Designing a nanobody against a DUF433 protein

Our starting design is a 116-residue nanobody with no settled way of sitting on its target, a DUF433 domain-containing protein from Bacteroidota. Every structure and outcome here is computed rather than measured, and any of them may be mistaken.

The target, possibly one domain of a longer protein: MYIYKNIISVEEGKRNGKPCIRDMRITVEDILRWLASGMSFEDIIQDFPELNKEDIVVALEFSANQQKRIFYDVAA

The starting nanobody: QVQLQESGGGLVQPGGSLRLSCAASGDVDSIDQIGWYRQSPGKQRELVATIASDGRTKHVYSVKGRFTISRENAKNAWYLQMNSLKPEDTGVYYCHAYGDDGGPSWGQGTQVTVSS

A model of the two together, with the target as the first chain:
Amino acid sequence: MYIYKNIISVEEGKRNGKPCIRDMRITVEDILRWLASGMSFEDIIQDFPELNKEDIVVALEFSANQQKRIFYDVAA
Amino acid sequence: QVQLQESGGGLVQPGGSLRLSCAASGDVDSIDQIGWYRQSPGKQRELVATIASDGRTKHVYSVKGRFTISRENAKNAWYLQMNSLKPEDTGVYYCHAYGDDGGPSWGQGTQVTVSS
């Protein structure tokens, strides 16, 4: 089931219901972790030629939209 | 970290068969998907086949019906059975894994050459 820009999908039983790219098993979380590890868009697409730049951009956009205010406990 | 090592490549005549193996070590329980990719001289690496942790497989059109990805149950080994090989299948074949705990891991590759 597509939930964002016909690119982000959720399917019961697939990657524990995490948001994925199109019909693939690659999650939005995977994209974020790979970028955080220092991979470029080009590095990711080289590793997964079935992805394109738009897929990665939309994953980032989706993540930004999902950003909720979470109060970290700093009183310690 | 997952470490991957391929084996089983070689020289074969058109129409022949080879079986590639991929052995995984390290944090193998984190693997969600194993894939075989190949790279022909002067070309980019391309997907050949994948197998997910739930057993679902996917094969690209050019190898469908000729190649079969599989997993050895209860072991950290995966296979690519390659039948009816064509010169176009020549290249370095790479095992590729990813999952919950990190970036993709690649093996070093195994050469497959299909030539008469």

Residues are numbered sequentially along each chain, not by an antibody scheme. Mutations are always in the nanobody, whose binding loops are CDR1, CDR2 and CDR3. Each candidate is compared with the parent sequence, the best design so far.

How should a candidate with aspartate 54 to glutamate, glycine 102 to serine and proline 104 to valine rank against the start?

Prediction: Above it. A defined pose appears, with Glu54 in CDR2 forming a salt bridge to target Arg25, perhaps helped by its longer reach. In CDR3, Val104 rests against target Asp47 and Phe48, while Ser102 finds no lasting partner. We cannot divide the credit, and all three mutations enter the parent sequence.

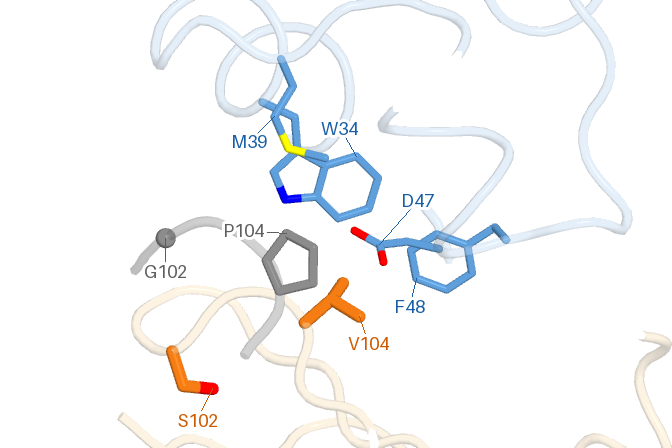
Proline 104 to valine and glycine 102 to serine near target Trp34, Asp47 and Phe48, with old side chains gray, new ones orange and target residues blue. These views use one predicted model apiece and draw its polar contacts as dashes; the text follows the consensus of the predictions, so the two can differ.

True or false: glutamate 54 to glutamine with lysine 58 to leucine would favor binding.

Prediction: False; it would strongly disfavor binding. These CDR2 residues pair with opposite charges, Glu54 with target Arg25 and Lys58 with target Asp23. Neutral replacements cannot form salt bridges, which may be why the pose becomes uncertain.

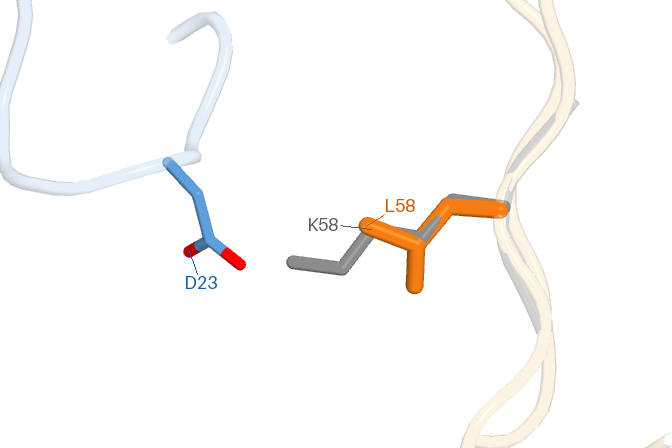
Lysine 58 to leucine beside target Asp23, laid onto the parent's pose.

Is a candidate with aspartate 32 to tyrosine and tyrosine 98 to serine a weaker or stronger partner?

Prediction: Much weaker, it appears. In the parent, Asp32 of CDR1 forms salt bridges with target Arg15 and Arg25, and Tyr98 of CDR3 lies against target Trp34 and Phe48. The candidate gives up both that charge and that ring, and has no reliable pose.

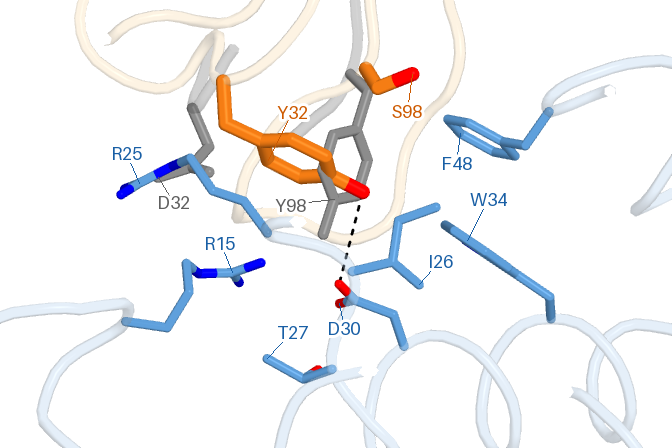
Tyrosine 98 to serine and aspartate 32 to tyrosine, with target Arg15, Arg25, Trp34 and Phe48.

Suppose we introduce aspartate 32 to tryptophan and tyrosine 98 to isoleucine. What happens to binding?

Prediction: It falls sharply, and no clear pose emerges. Tryptophan offers the target arginines bulk but no negative charge. Isoleucine is hydrophobic, but may be a poor substitute for a flat ring against the target's aromatic residues.

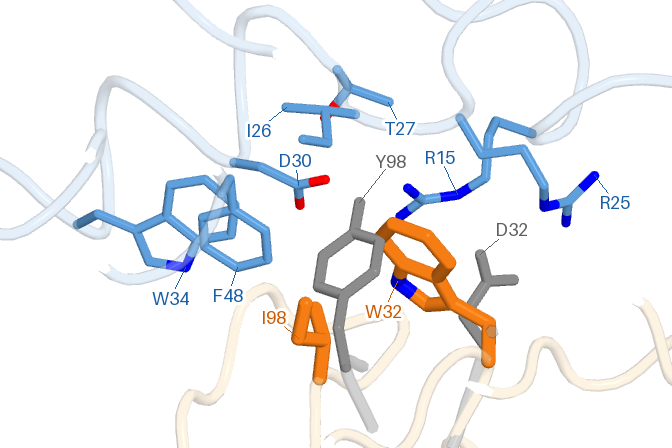
Tyrosine 98 to isoleucine and aspartate 32 to tryptophan, with target Arg15, Arg25, Trp34 and Phe48.

Should we expect aspartate 32 to glutamate with valine 104 to asparagine to boost binding?

Prediction: No, expect a decline. The model cannot place this candidate with confidence, although position 32 stays acidic. Glutamate may be too long for the arginine pairing, or polar asparagine may suit target Phe48 less well than valine does.

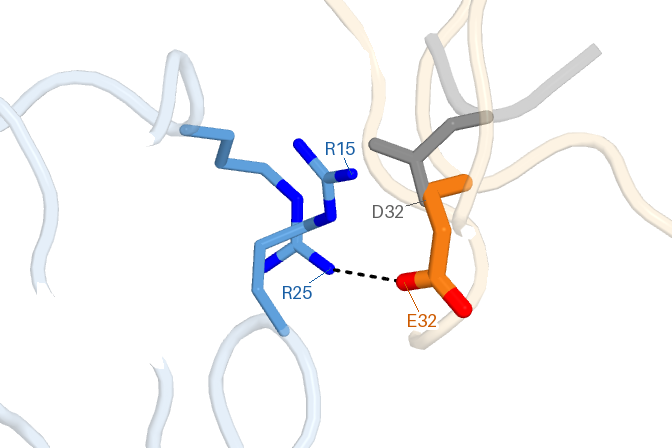
Aspartate 32 to glutamate near target Arg15 and Arg25.

Where should lysine 58 to isoleucine with tyrosine 98 to methionine rank against the parent sequence?

Prediction: Below it, with no settled pose. Isoleucine cannot reproduce the salt bridge to target Asp23, and methionine puts a flexible chain where a ring meets target Trp34 and Phe48. Either loss could be responsible.

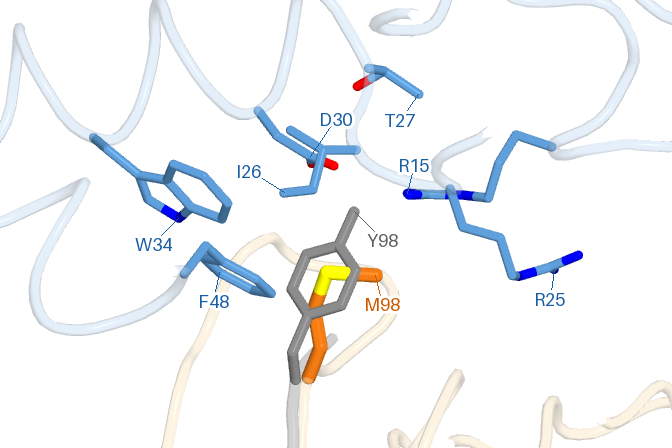
Tyrosine 98 to methionine, with target Ile26, Trp34 and Phe48.

True or false: tyrosine 98 to aspartate with aspartate 100 to arginine would favor binding.

Prediction: False; binding would suffer greatly. The parent's Asp100, in CDR3, pairs with target Arg15 but also lies near the like charge of target Asp30. Arginine could relieve that repulsion while creating another with Arg15, and Asp98 would bring charge to an aromatic patch. No dependable pose remains.

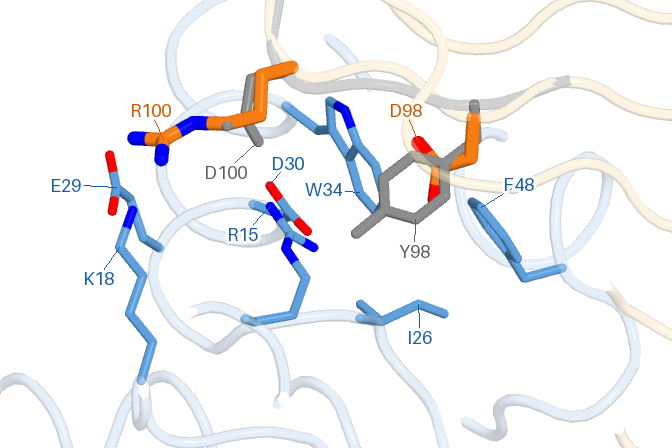
Tyrosine 98 to aspartate and aspartate 100 to arginine, laid onto the parent's pose near target Arg15, Asp30 and Trp34.

Do aspartate 32 to arginine, histidine 96 to tyrosine and tyrosine 98 to phenylalanine make a weaker or stronger partner?

Prediction: A far weaker one, apparently, and its pose is unresolved. Arg32 would face the target's arginines with their own charge. Tyr96 displaces a CDR3 histidine that hydrogen bonds to the backbone of target Asp47 and touches target Phe48. Amid these changes, we cannot judge Phe98.

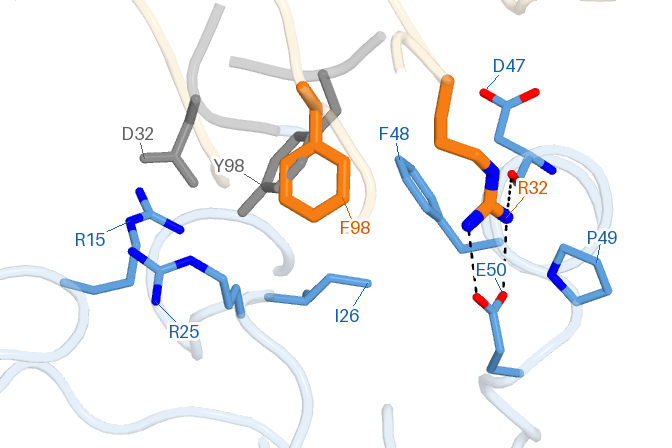
Tyrosine 98 to phenylalanine and aspartate 32 to arginine, with target Arg15, Arg25 and Phe48.

If we introduce aspartate 32 to asparagine and lysine 58 to leucine, what happens to binding?

Prediction: It decreases, and the placement is again uncertain. Asparagine keeps roughly the shape of aspartate without its attraction to the target arginines. That suggests charge matters, though the simultaneous loss of the Lys58 bridge to target Asp23 could also explain the result.

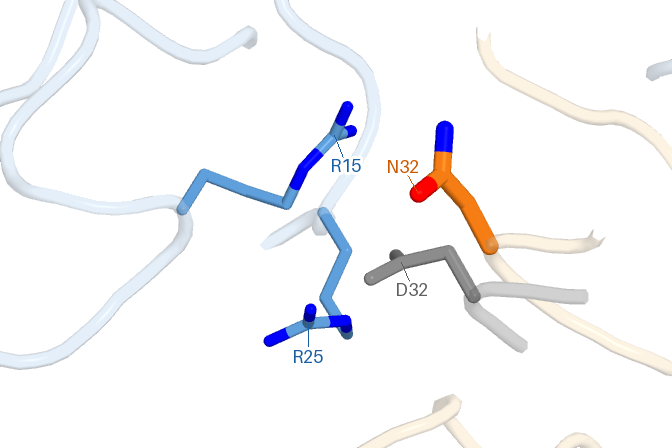
Aspartate 32 to asparagine near target Arg15 and Arg25.

Should we expect a boost from histidine 96 to tyrosine, aspartate 100 to leucine and valine 104 to isoleucine?

Prediction: No, expect a steep decline. Leu100 cannot pair with target Arg15, and the larger Tyr96 and Ile104 may crowd the surface around target Asp47 and Phe48. Without a trustworthy pose, these remain guesses.

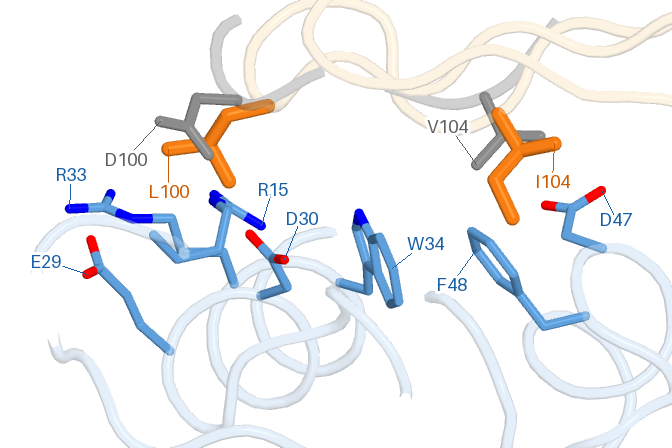
Aspartate 100 to leucine and valine 104 to isoleucine, laid onto the parent's pose near target Arg15, Asp47 and Phe48.

How should aspartate 32 to glycine with tyrosine 98 to valine rank?

Prediction: Far below the parent, with no firm pose. Glycine has no side chain to offer target Arg15 and Arg25, and valine is probably too short to cover target Trp34 and Phe48 as tyrosine does.

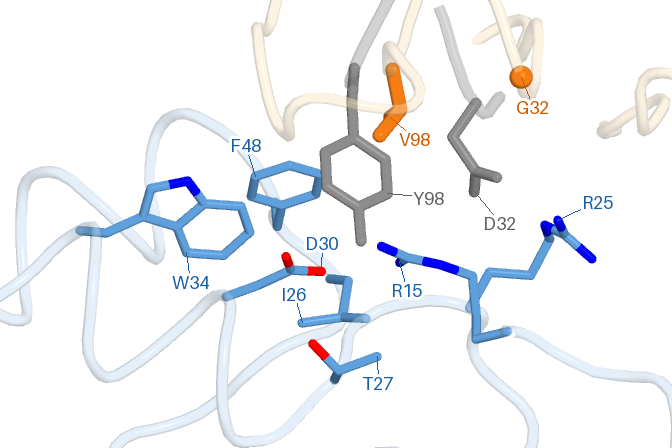
Tyrosine 98 to valine and aspartate 32 to glycine, with target Arg15, Arg25, Trp34 and Phe48.

True or false: valine 28 to threonine with tyrosine 98 to phenylalanine would favor binding.

Prediction: True, by a wide margin. The ring at 98 keeps target Phe48 and exchanges Trp34 for Arg25 and Ile26. Around it, nanobody Gln33 meets target Arg25, Ser102 makes a backbone hydrogen bond to target Trp34, Val104 also reaches Trp34, and Asp100 escapes the like charge of target Asp30.

Position 28, in CDR1, has no persistent target contact before or after. A reseated ring is therefore the tempting explanation, but Phe98 is not tested alone. Both mutations join the parent sequence.

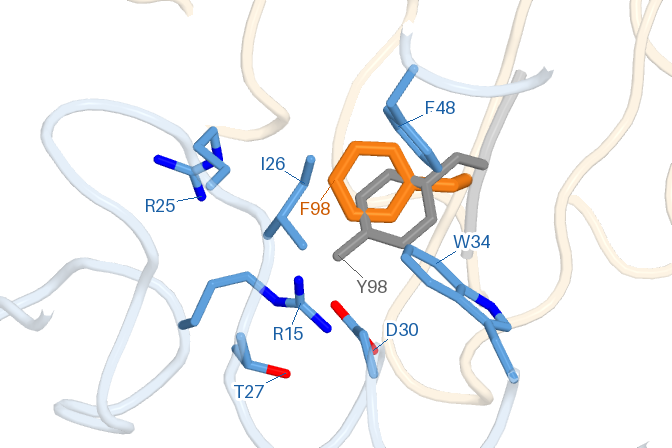
Tyrosine 98 to phenylalanine among target Arg25, Ile26, Trp34 and Phe48.

Is a candidate with arginine 56 to tyrosine and glycine 99 to phenylalanine a weaker or stronger partner?

Prediction: Stronger, it appears. The direct contacts do not explain this: Tyr56 in CDR2 gives up a salt bridge to target Glu11, and Phe99 in CDR3 only grazes target Arg15, while Asp32 loses its hold on that arginine. Phe98, however, leaves target Arg25 and gains Asp30 and Trp34, so the benefit may come through a shift of the loop. We carry both mutations forward.

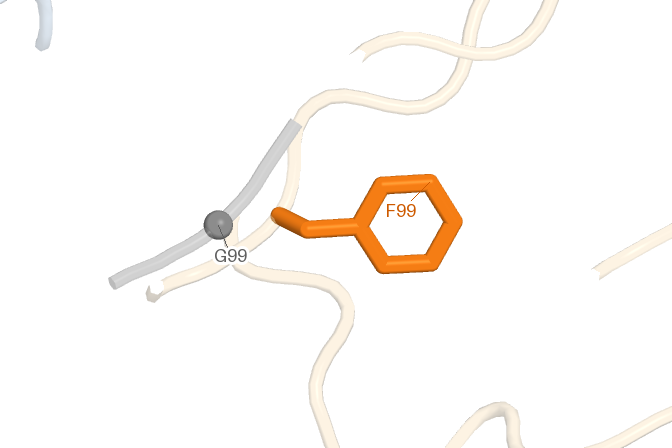
Glycine 99 to phenylalanine, with no target residue near enough to draw.

Say we introduce lysine 58 to arginine and serine 102 to threonine. What happens to binding?

Prediction: It drops steeply. Arg58 keeps the salt bridge to target Asp23 but loses lysine's hydrogen bond to that residue's backbone. Thr102 still lies against target Asp30 and Trp34, but lacks the hydrogen bond that Ser102 now makes to Asp30, and Phe98 loses touch with Asp30 too. Similar chemistry, it seems, need not give the same fit.

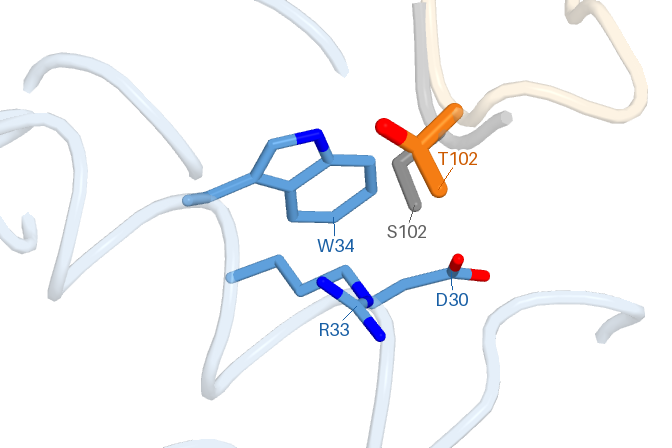
Serine 102 to threonine beside target Asp30, Arg33 and Trp34.

Should we expect phenylalanine 98 to tyrosine with serine 102 to asparagine to boost binding?

Prediction: No, expect little change. Tyr98 keeps the ring's contacts and adds hydrogen bonds to target Arg15, Asp30 and the Thr27 backbone, while nanobody Asp32 regains Arg15. Asn102 loses serine's hydrogen bond to Asp30. Gains and losses may cancel, or the new bonds may merely replace bonds to water. Tyrosine is evidently acceptable in this setting, but the parent stays.

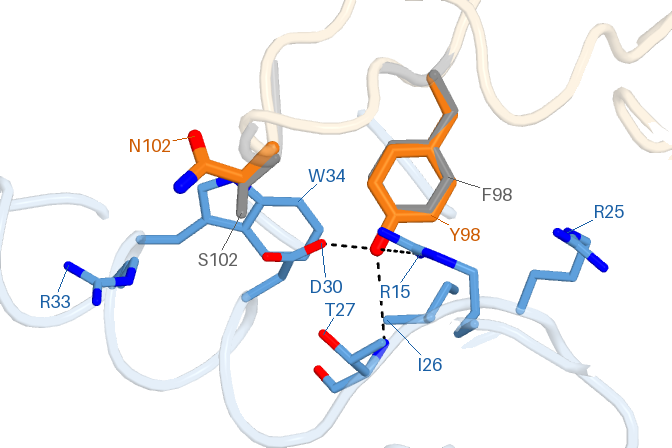
Phenylalanine 98 to tyrosine and serine 102 to asparagine, with target Arg15, Thr27, Asp30 and Trp34.

Where should phenylalanine 98 to glutamate with serine 102 to isoleucine rank?

Prediction: Far below the parent, and the pose is no longer dependable. Glutamate would put a negative charge among target Ile26, Trp34 and Phe48, close to the acidic Asp30. Isoleucine has no hydroxyl to offer Asp30 in serine's place.

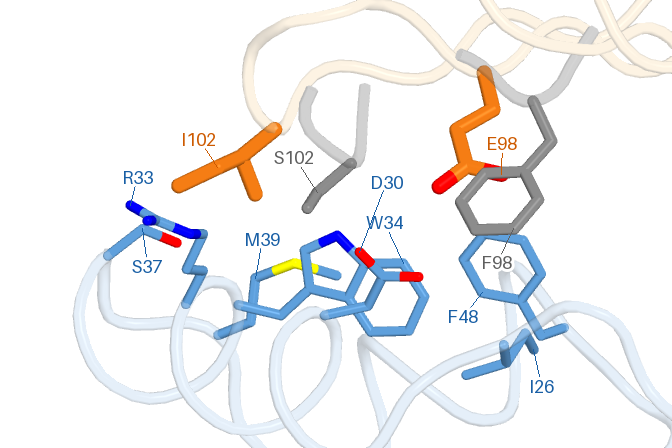
Phenylalanine 98 to glutamate and serine 102 to isoleucine, with target Ile26, Asp30, Trp34 and Phe48.

True or false: glutamine 33 to histidine with aspartate 100 to glycine would favor binding.

Prediction: False; it would markedly disfavor binding. His33 in CDR1 leans on target Arg25 as glutamine does, and position 100 only brushes the target either way. Elsewhere, Phe98 and Ser102 lose target Asp30, and nanobody Asp101 bonds to Asp30 through its backbone but approaches the like charge of target Glu29. Glycine may let CDR3 rearrange, at a cost that Asp32's restored bridge to target Arg15 does not repay.

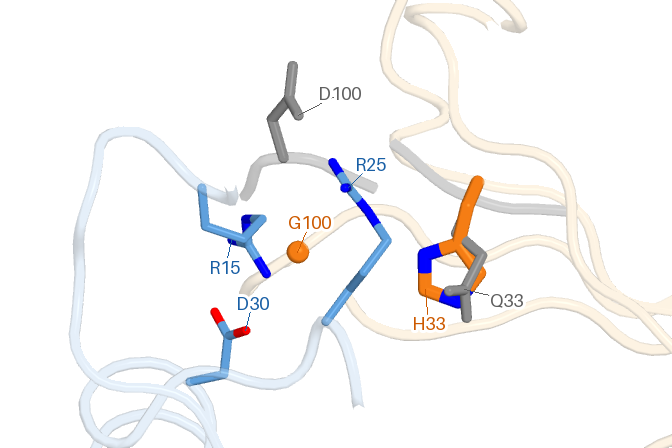
Aspartate 100 to glycine and glutamine 33 to histidine, with target Arg15, Arg25 and Asp30.

Do serine 53 to leucine and phenylalanine 98 to valine make a weaker or stronger partner?

Prediction: Much weaker, it seems. Leu53 in CDR2 loses only a glancing contact with target Arg25. Val98 keeps target Phe48 but no longer reaches Ile26, Asp30 or Trp34, which makes the missing ring the likelier cause.

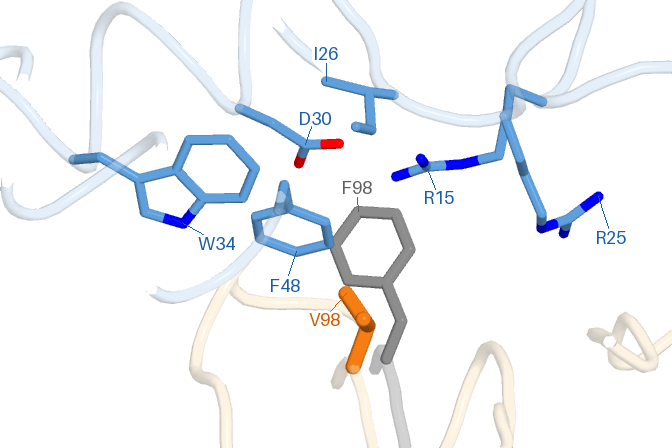
Phenylalanine 98 to valine, with target Ile26, Asp30, Trp34 and Phe48.

What happens to binding if we introduce phenylalanine 99 to leucine and serine 102 to leucine?

Prediction: It decreases. Leu99 makes no regular target contact. Leu102 keeps the backbone bond to target Trp34 and newly touches Arg33, but cannot hydrogen bond to Asp30 as serine does. Phe98 also slips off target Ile26 and Asp30, suggesting that its neighbors help seat it.

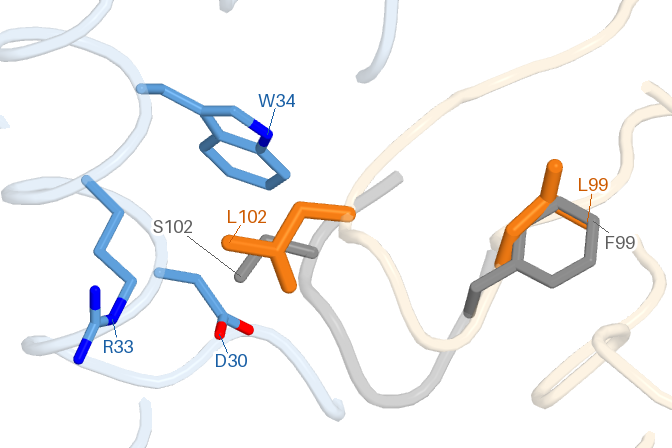
Serine 102 to leucine and phenylalanine 99 to leucine, with target Asp30, Arg33 and Trp34.

The best design overall is thus the parent carrying Thr28, Glu54, Tyr56, Phe98, Phe99, Ser102 and Val104. It has a confidently modelled interface and is predicted to bind far better than the start.

Its sequence: QVQLQESGGGLVQPGGSLRLSCAASGDTDSIDQIGWYRQSPGKQRELVATIASEGYTKHVYSVKGRFTISRENAKNAWYLQMNSLKPEDTGVYYCHAFFDDSGVSWGQGTQVTVSS

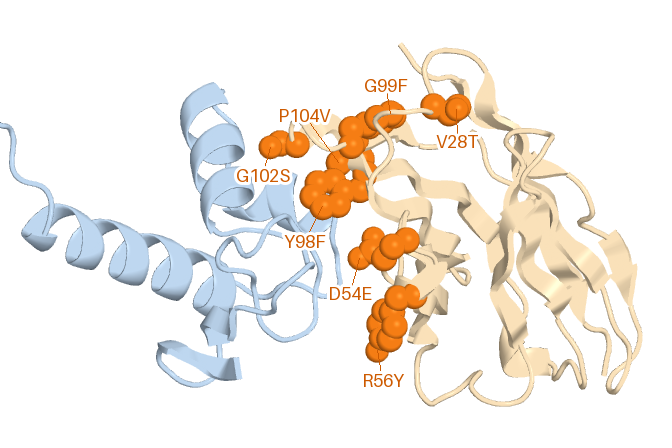
The final complex, with the target pale blue, the nanobody pale orange and side chains that differ from the start as orange spheres.

What, then, does this target want? At its charged loop, the predictions favor acidic nanobody residues at 32 and 54 facing target Arg25, with Gln33 and Ala52 packed alongside, and lysine at 58 to meet both the charge and the backbone of target Asp23.

At the patch formed by target Ile26, Asp30, Trp34 and Phe48, they favor an aromatic ring at 98, whether phenylalanine or, in a suitable setting, tyrosine. Beside it they favor a small polar residue at 102, with serine bonding to Asp30 and asparagine tolerated alongside Tyr98. His96 and a compact, hydrophobic Val104 hold target Asp47 and Phe48. The nanobody framework completes the interface through Trp106 on target Asp47, Tyr37 on Pro49 and Glu50, and Leu47 on Glu50, though none of these three is varied here.

Because mutations always come in groups, the cautions are inferences. The predictions argue against removing the charges at 32, 54 and 58, placing small, aliphatic or acidic side chains at 98, enlarging His96, or putting branched side chains at 102. They also favor keeping Phe99 and Asp100, which hardly touch the target but may shape the loop that does.